Tuning a nanobody against BaeR

The target was BaeR, a transcriptional regulatory protein from Gammaproteobacteria. The site lay across helices and neighbouring loops, where charged side chains surrounded a small hydrophobic patch. All structures and binding effects described here were predicted by computer, and none was measured.

Target sequence: MNSCTPTIVVVDDSPAVRRFFKTSMAPLDVHVLLFATAEESLAYLNDSEAALVFLDIIMPGKDGLTFLEEFRRNPLHQHTPVIMISAKDYRQDRSIAKRLGATEFVAKPVAGKTIQDLAVKYTHAQVRQAAAG

Starting nanobody: QVQLVESGGGLVQSGDSLRLSCTASGRTSSIYILGWYRQAPGKRRELVADIGKSGLANYADSVKGRFTISRDNTKDTVYLQMNSLKPEDTAVYYCNAVLRGSDDDYWGKGTQVTVSS

Predicted complex (target, then binder):
């Protein structure tokens, strides 16, 4: 089943954050997939493309930097934009993320407008006609 | 909180090989990237190679195919095998550790590599 609507993956262990990302992108014509863990998201992404990934650094189990390293090993995802999201803006976390191929690094809290702008920038998503109505 | 000790530098001739090693001590569990930088006199310090926890390596174009980085996480040690050395590889080589959750990275004191023609 092929779709012209870009798929955006959000990986964050906080249900409130996952909901906020989905709500923030609701006006956009995108398909949003939410994962609570790096493991679940990688299981999906092993054989599925994404147009953009929003990725929390600090998660129980496999963290976001470890996720990014494994994600980039898959040739399917070598060029997929990845936006790292972190509650603490450590300089070394930015450095690690950049070396592992992150596209951008954004500190929490993230405004809904910023989420929309990043989604449009990297997926070229359009506003839903019915929501804009 | 992390100390890095390099070894293996020296004087060699063009075409020779050297193997550098760097052992980390202290709070090593936070180390995510271990790497090698070099600085020739009058030049900026530049990345040579680095390697993440999973073994994924990154190389400067100038050394690709000649140098190999590896790490042993059980010994907290990173290695740089330098083959086909050239005079332009002459520099002080510094070990670098990038730690998660830090605003600072950590550097060794460096080891001199001199390649004569």
């Amino acid at each position: 089943m092929n779709s012209c609507t870009p798929t955006i993956v959000v990986v964050d262990d906080s249900p409130a954050v996952r909901r906020f990302f989905k709500t923030s992108m609701a006006p956009l014509d995108v398909h949003v997939l939410l994962f609570a863990t790096a493991e679940e998201s990688l299981a999906y992404l092993n054989d599925s493309e994404a147009a953009l990934v929003f990725l929390d650094i600090i998660m129980p189990g496999k963290d976001g930097l470890t996720f990014l390293e494994e994600f980039r090993r898959n040739p399917l995802h070598q060029h997929t934009p990845v936006i790292m999201i972190s509650a603490k803006d450590y300089r070394q976390d930015r450095s690690i993320a950049k070396r592992l191929g992150a596209t951008e690094f954004v500190a929490k809290p993230v405004a809904g407008k910023t989420i929309q702008d990043l989604a449009v920038k990297y997926t070229h998503a359009q506003v839903r006609q019915a929501a804009a109505g | 909180q992390v100390q890095l000790v390099e070894s293996g530098g020296g004087l060699v001739q063009s075409g020779d090989s050297l193997r550098l090693s760097c052992t980390a001590s202290g709070r090593t569990s936070s180390i995510y990237i271990l790497g090698w930088y070099r600085q020739a006199p009058g030049k900026r310090r530049e990345l040579v190679a680095d390697i993440g926890k999973s073994g994924l390596a990154n190389y400067a174009d100038s050394v690709k195919g000649r140098f190999t980085i590896s790490r042993d996480n059980t010994k907290d040690t990173v290695y740089l095998q330098m083959n086909s050395l050239k005079p332009e590889d002459t520099a002080v080589y510094y070990c670098n550790a990038v730690l998660r959750g830090s605003d600072d990275d950590y550097w060794g004191k460096g080891t001199q590599v001199t390649v004569s023609s």

Numbering runs sequentially along each chain, not by an antibody scheme. At the start, the nanobody's CDR1 loop laid Tyr32 and Ile33 over the target's patch of Leu65, Ile96 and Leu100. In CDR2, Asp50 formed a salt bridge with target Arg99, and Ser54 hydrogen-bonded to target Glu69 and Arg73. CDR3 reached target Asp63 and the stretch from Tyr90 to Ile96. Each step made substitutions in the nanobody and was compared with the reference, the best design up to then.

The first step, I33N/R100H, ranked worse. The nanobody's Ile33 had rested against target Ile96 and Arg99, and its Arg100 had paired with target Asp63. The variant could not be placed reliably. Losing a hydrophobic side chain or a dependable positive charge could each explain this.

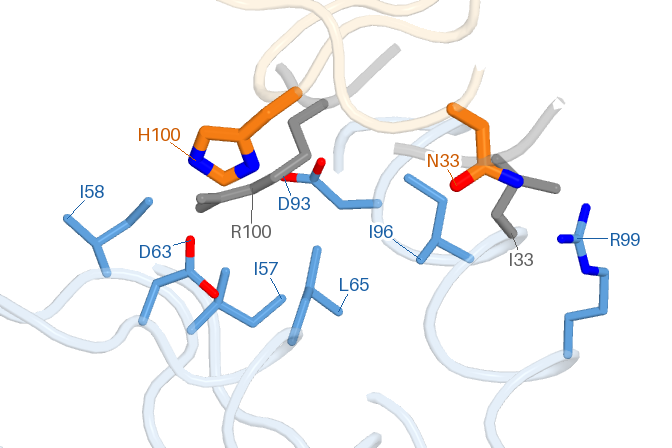
I33N/R100H near target Asp63, Leu65, Ile96 and Arg99, with old side chains gray, new ones orange and target residues blue. The close-ups each come from a single predicted structure, whose polar contacts are dashed; the description keeps to bonds found in a majority of the models.

L56F/R100K left predicted affinity about unchanged and was not kept. Lysine preserved the salt bridge to target Asp63 but gave up arginine's packing there and on Leu65, suggesting that charge mattered more than shape. Position 56 in CDR2 only grazed the target with either side chain.

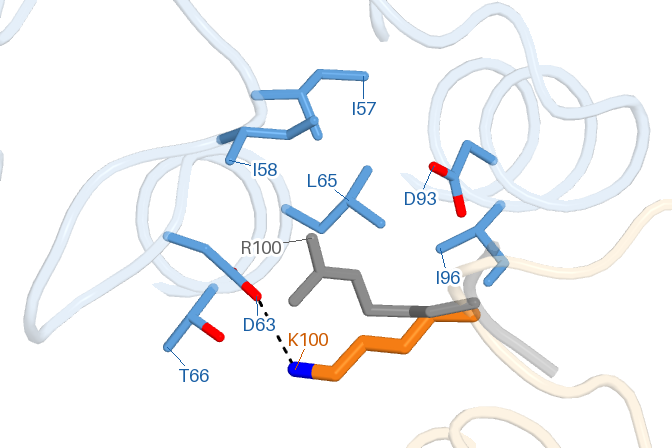
R100K among target Asp63, Leu65, Thr66 and Asp93.

With V98T/S102R in CDR3, the design was less likely to bind, by the model. Val98 had sat against target Gln92 and Ile96, while Ser102 bonded backbone to backbone with Gln92. No dependable pose emerged, so whether the polar threonine or the bulky arginine was responsible stayed open.

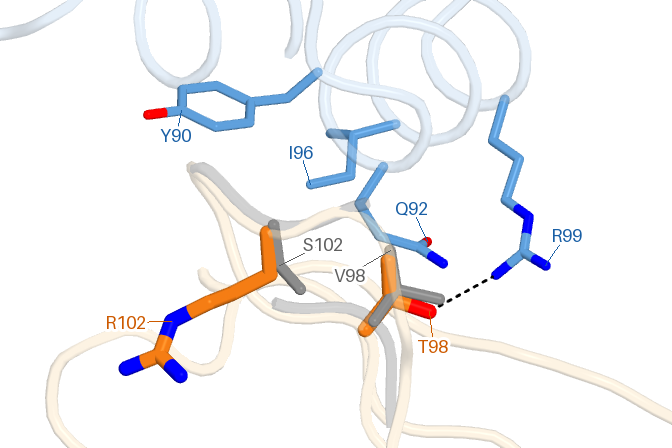
V98T/S102R beside target Tyr90, Gln92, Ile96 and Arg99.

V98I ranked about level with the reference, which stayed in place. Isoleucine met target Gln92 and Ile96 just as valine had, so the spot apparently accepted a slightly larger hydrophobic group without rewarding it.

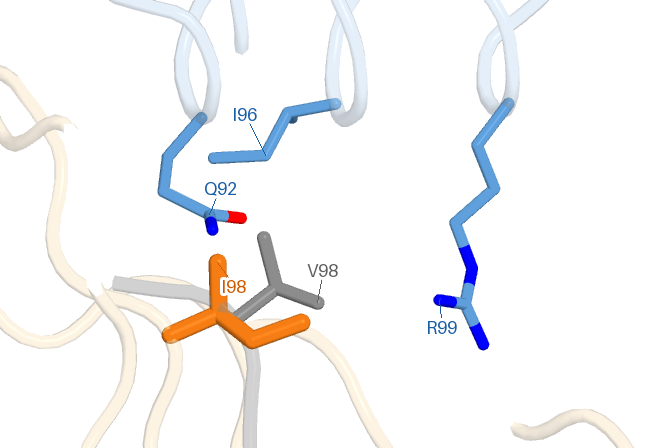
V98I beside target Gln92, Ile96 and Arg99.

D50Y/S54D gave a poorer predicted binder. It removed the charge that paired with target Arg99 and put an acid where serine had bonded to target Glu69. A lost salt bridge and repulsion between acids were both plausible causes, but the new pose was too uncertain to tell.

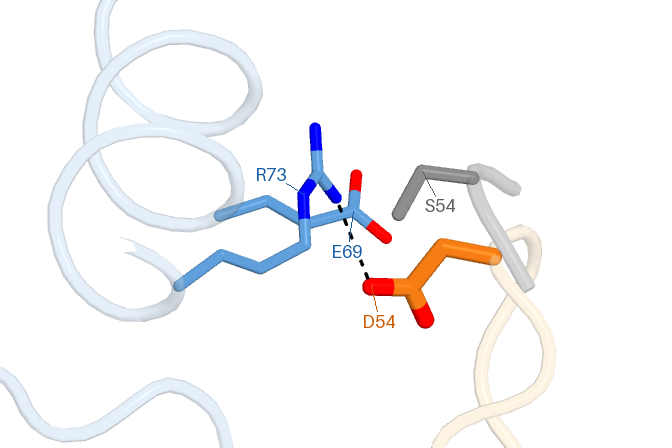
S54D next to target Glu69 and Arg73.

Predicted affinity decreased with I33Q/S102Y, and the model settled on no clear arrangement. Again a polar residue replaced the isoleucine lying on target Ile96, and a large one replaced the serine beside target Gln92. Neither position was changed alone, so their effects could not be separated.

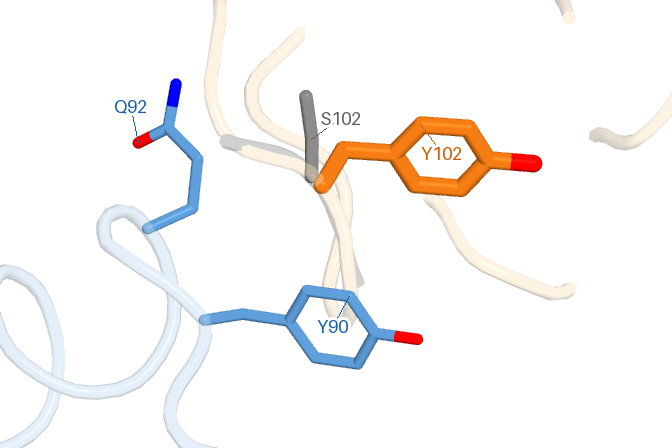
S102Y near target Tyr90 and Gln92.

D50Q/R100V also ranked worse. Neutral side chains replaced the nanobody's salt-bridge partners for target Arg99 and Asp63. The complex could not be modelled with confidence, which was consistent with a need for at least one of those charges.

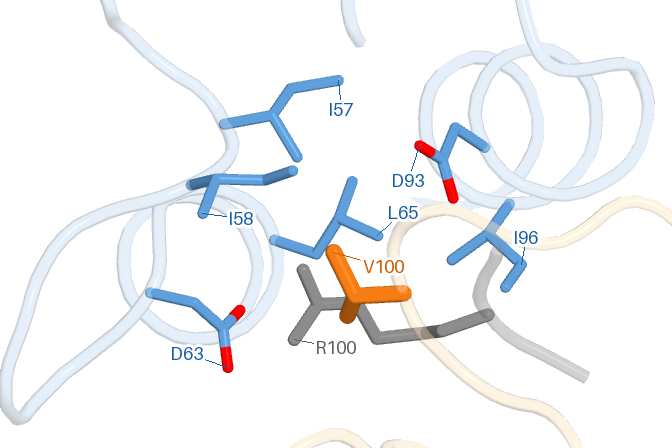
R100V near target Ile58, Asp63, Leu65 and Asp93.

G101R/D104E increased predicted affinity and became the reference. In CDR3, Gly101 had offered only a backbone hydrogen bond to target Asp93. Arginine kept that bond and added packing against target Tyr90. Glu104 made a backbone hydrogen bond to target Gln92, which aspartate had merely brushed, while the nanobody's Arg100 lost its packing on Asp63. Either substitution could have contributed.

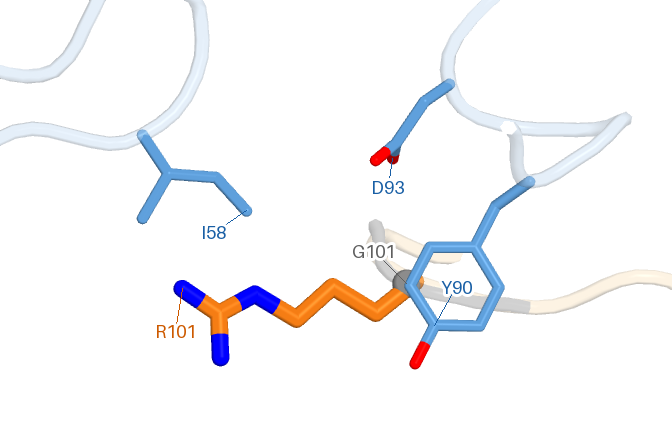
G101R with target Ile58, Tyr90 and Asp93.

Adding G52A/K53Y in CDR2 produced a better predicted binder, and both were carried forward. Neither old residue had held a steady contact. Ala52 only skimmed target Glu69 and Arg99, and Tyr53 found no stable partner, so local contacts did not explain the gain. Farther away, the nanobody's Arg101 acquired a salt bridge to target Asp93, perhaps through a small shift in seating.

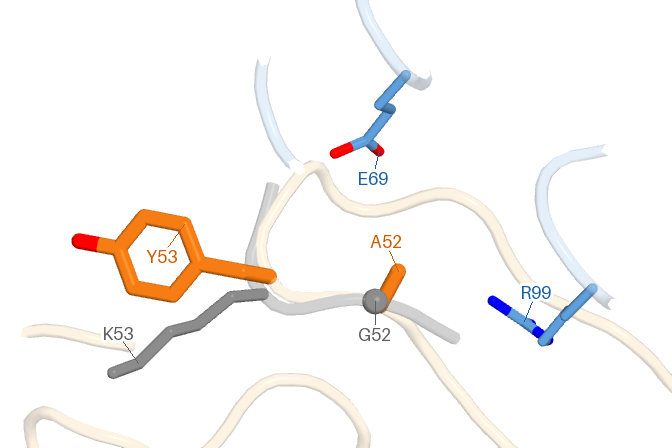
G52A/K53Y near target Glu69 and Arg99.

S54L ranked far better and became the new reference. Serine had by now been hydrogen-bonding only to target Glu69. Leucine lay against target Thr66, Glu69 and Glu70, and bonded to Glu69 through its backbone. Acidic residues have nonpolar stems, and covering these probably paid better than a small polar contact. The nanobody's Tyr32 also gained contacts with target Leu65 and Thr66, although CDR3 gave up contacts with Thr66, Tyr90 and Gln92.

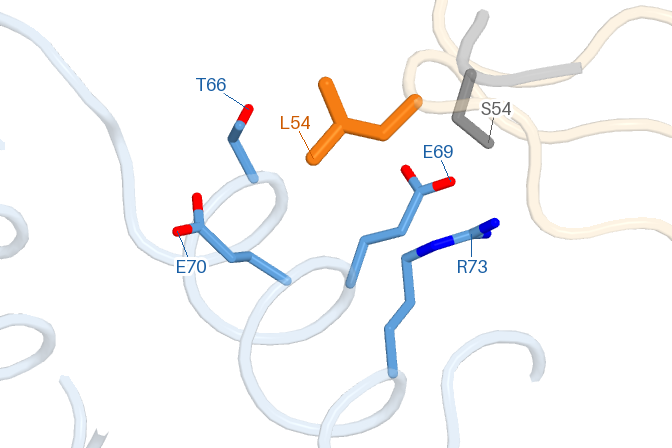
S54L against target Thr66, Glu69, Glu70 and Arg73.

With R101I, predicted affinity decreased sharply. In the reference, arginine formed salt bridges with target Asp63 and Asp93 and lay along Ile58, Tyr90 and Asp93. Isoleucine retained only the Tyr90 packing and the backbone bond to Asp93, and the nanobody's Asp103 loosened from target Arg91. Small gains elsewhere did not compensate. This single substitution suggested that the acidic region needed arginine's reach and charge.

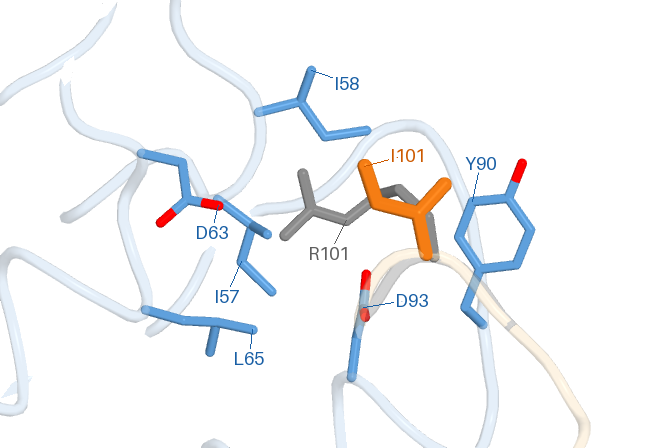
R101I among target Ile58, Asp63, Tyr90 and Asp93.

Y32D/D105M was a far poorer predicted binder. Tyrosine had covered target Leu65, Thr66, Glu69, Ile96 and Leu100, hydrogen-bonding to Glu69 and the Leu65 backbone. The variant adopted a different pose, with Asp32 at target Ser14, Pro15 and Ala16. Position 105 in CDR3 went from slight contact with target Gln92 to no steady contact. An acid facing a hydrophobic patch and Glu69 was the likelier cause, though it was not tested alone.

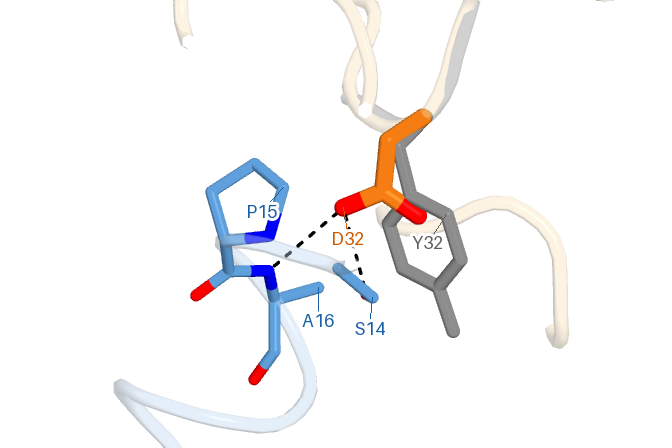
Y32D by target Ser14, Pro15 and Ala16, with the old binder laid onto the new pose.

Y32G ranked worse than the reference. Glycine only grazed target Ile96, and the tyrosine's packing and hydrogen bonds were gone. New contact between the nanobody's Ala52 and target Glu69 did not make up for them. Tyrosine probably suited this spot because its ring covered the patch while its hydroxyl could serve the polar rim.

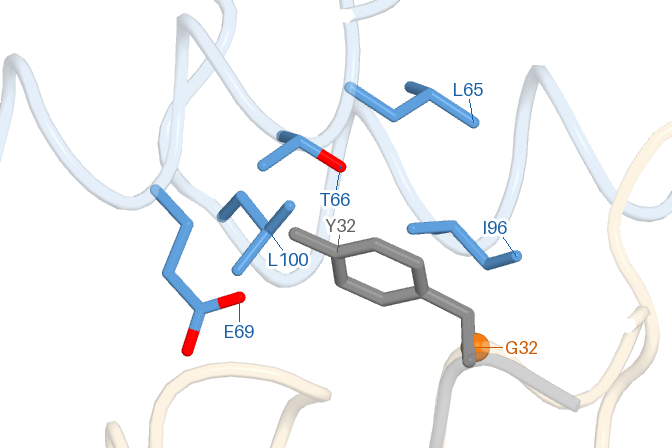
Y32G facing target Leu65, Thr66, Glu69, Ile96 and Leu100.

L54I/R100Q made binding less likely, by the model. Isoleucine still touched target Glu69 and Glu70 and added a backbone bond to Arg73, but missed Thr66. Glutamine lost the salt bridge to target Asp63, and the nanobody's Tyr32 and Arg101 lost packing on target Leu100 and Asp93, respectively. The altered branching, the missing charge or both may have been responsible.

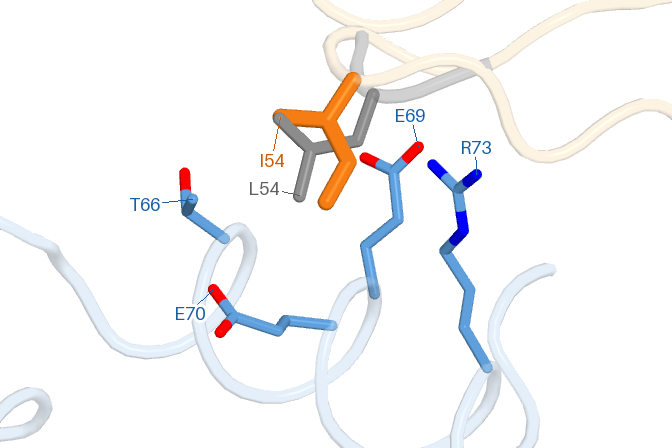
L54I against target Thr66, Glu69, Glu70 and Arg73.

Y53L/L56R ranked much the same and was not adopted. In the reference, both CDR2 positions bonded to target Glu69 through their backbones, and position 56 also bonded that way to Arg99 and leaned on Glu69. These contacts survived, which probably explained the tolerance, although the nanobody's Tyr32 lost its packing on Glu69.

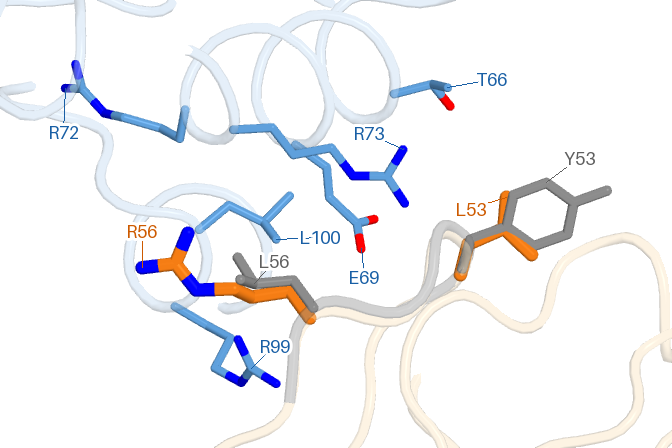
Y53L/L56R near target Glu69, Arg73, Arg99 and Leu100.

E104T made no clear difference to predicted affinity, and the reference stood. Both side chains only brushed target Gln92. This hinted that arginine had supplied most of the earlier gain from G101R/D104E.

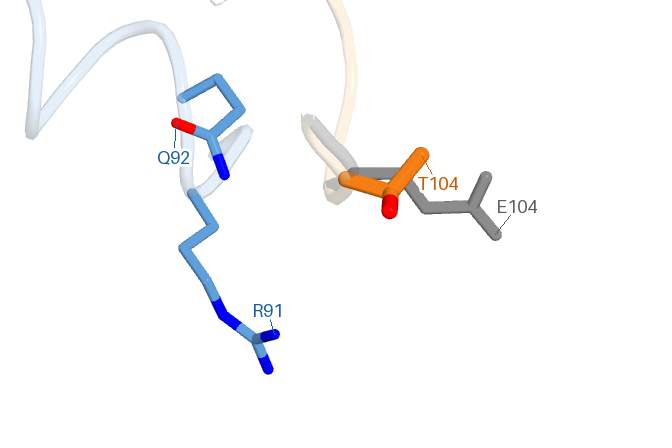
E104T near target Arg91 and Gln92.

The best design overall carried G52A/K53Y/S54L/G101R/D104E. It ranked far better than the start, and its interface was predicted with confidence.

Final nanobody: QVQLVESGGGLVQSGDSLRLSCTASGRTSSIYILGWYRQAPGKRRELVADIAYLGLANYADSVKGRFTISRDNTKDTVYLQMNSLKPEDTAVYYCNAVLRRSDEDYWGKGTQVTVSS

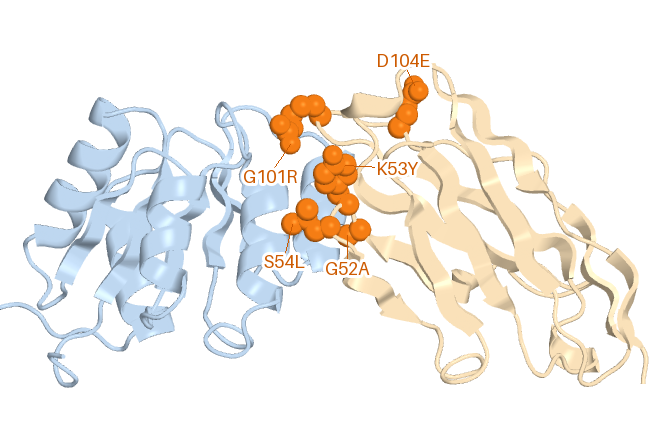
The whole final complex, with the target pale blue, the nanobody pale orange and side chains differing from the start as orange spheres.

The predictions favored three nanobody side chains most clearly, each tested by a single substitution: tyrosine at 32 over the target's Leu65, Ile96 and Leu100; leucine at 54 along target Thr66, Glu69 and Glu70; and arginine at 101 between target Asp63 and Asp93. Paired substitutions gave weaker support for a positive charge at 100 facing target Asp63, an acid at 50 facing target Arg99, hydrophobic residues at 33 and 98 against target Ile96, and a small residue at 102. Backbone bonds from CDR2 to target Glu69 and from CDR3 to target Arg91, Gln92 and Asp93 completed the interface, and positions 53, 56 and 104 tolerated the alternatives tried. The predictions argued against removing the ring at 32 or the charge at 101 and, less firmly, against breaking the other salt bridges, placing acids near target Glu69, or putting polar residues at 33 and 98.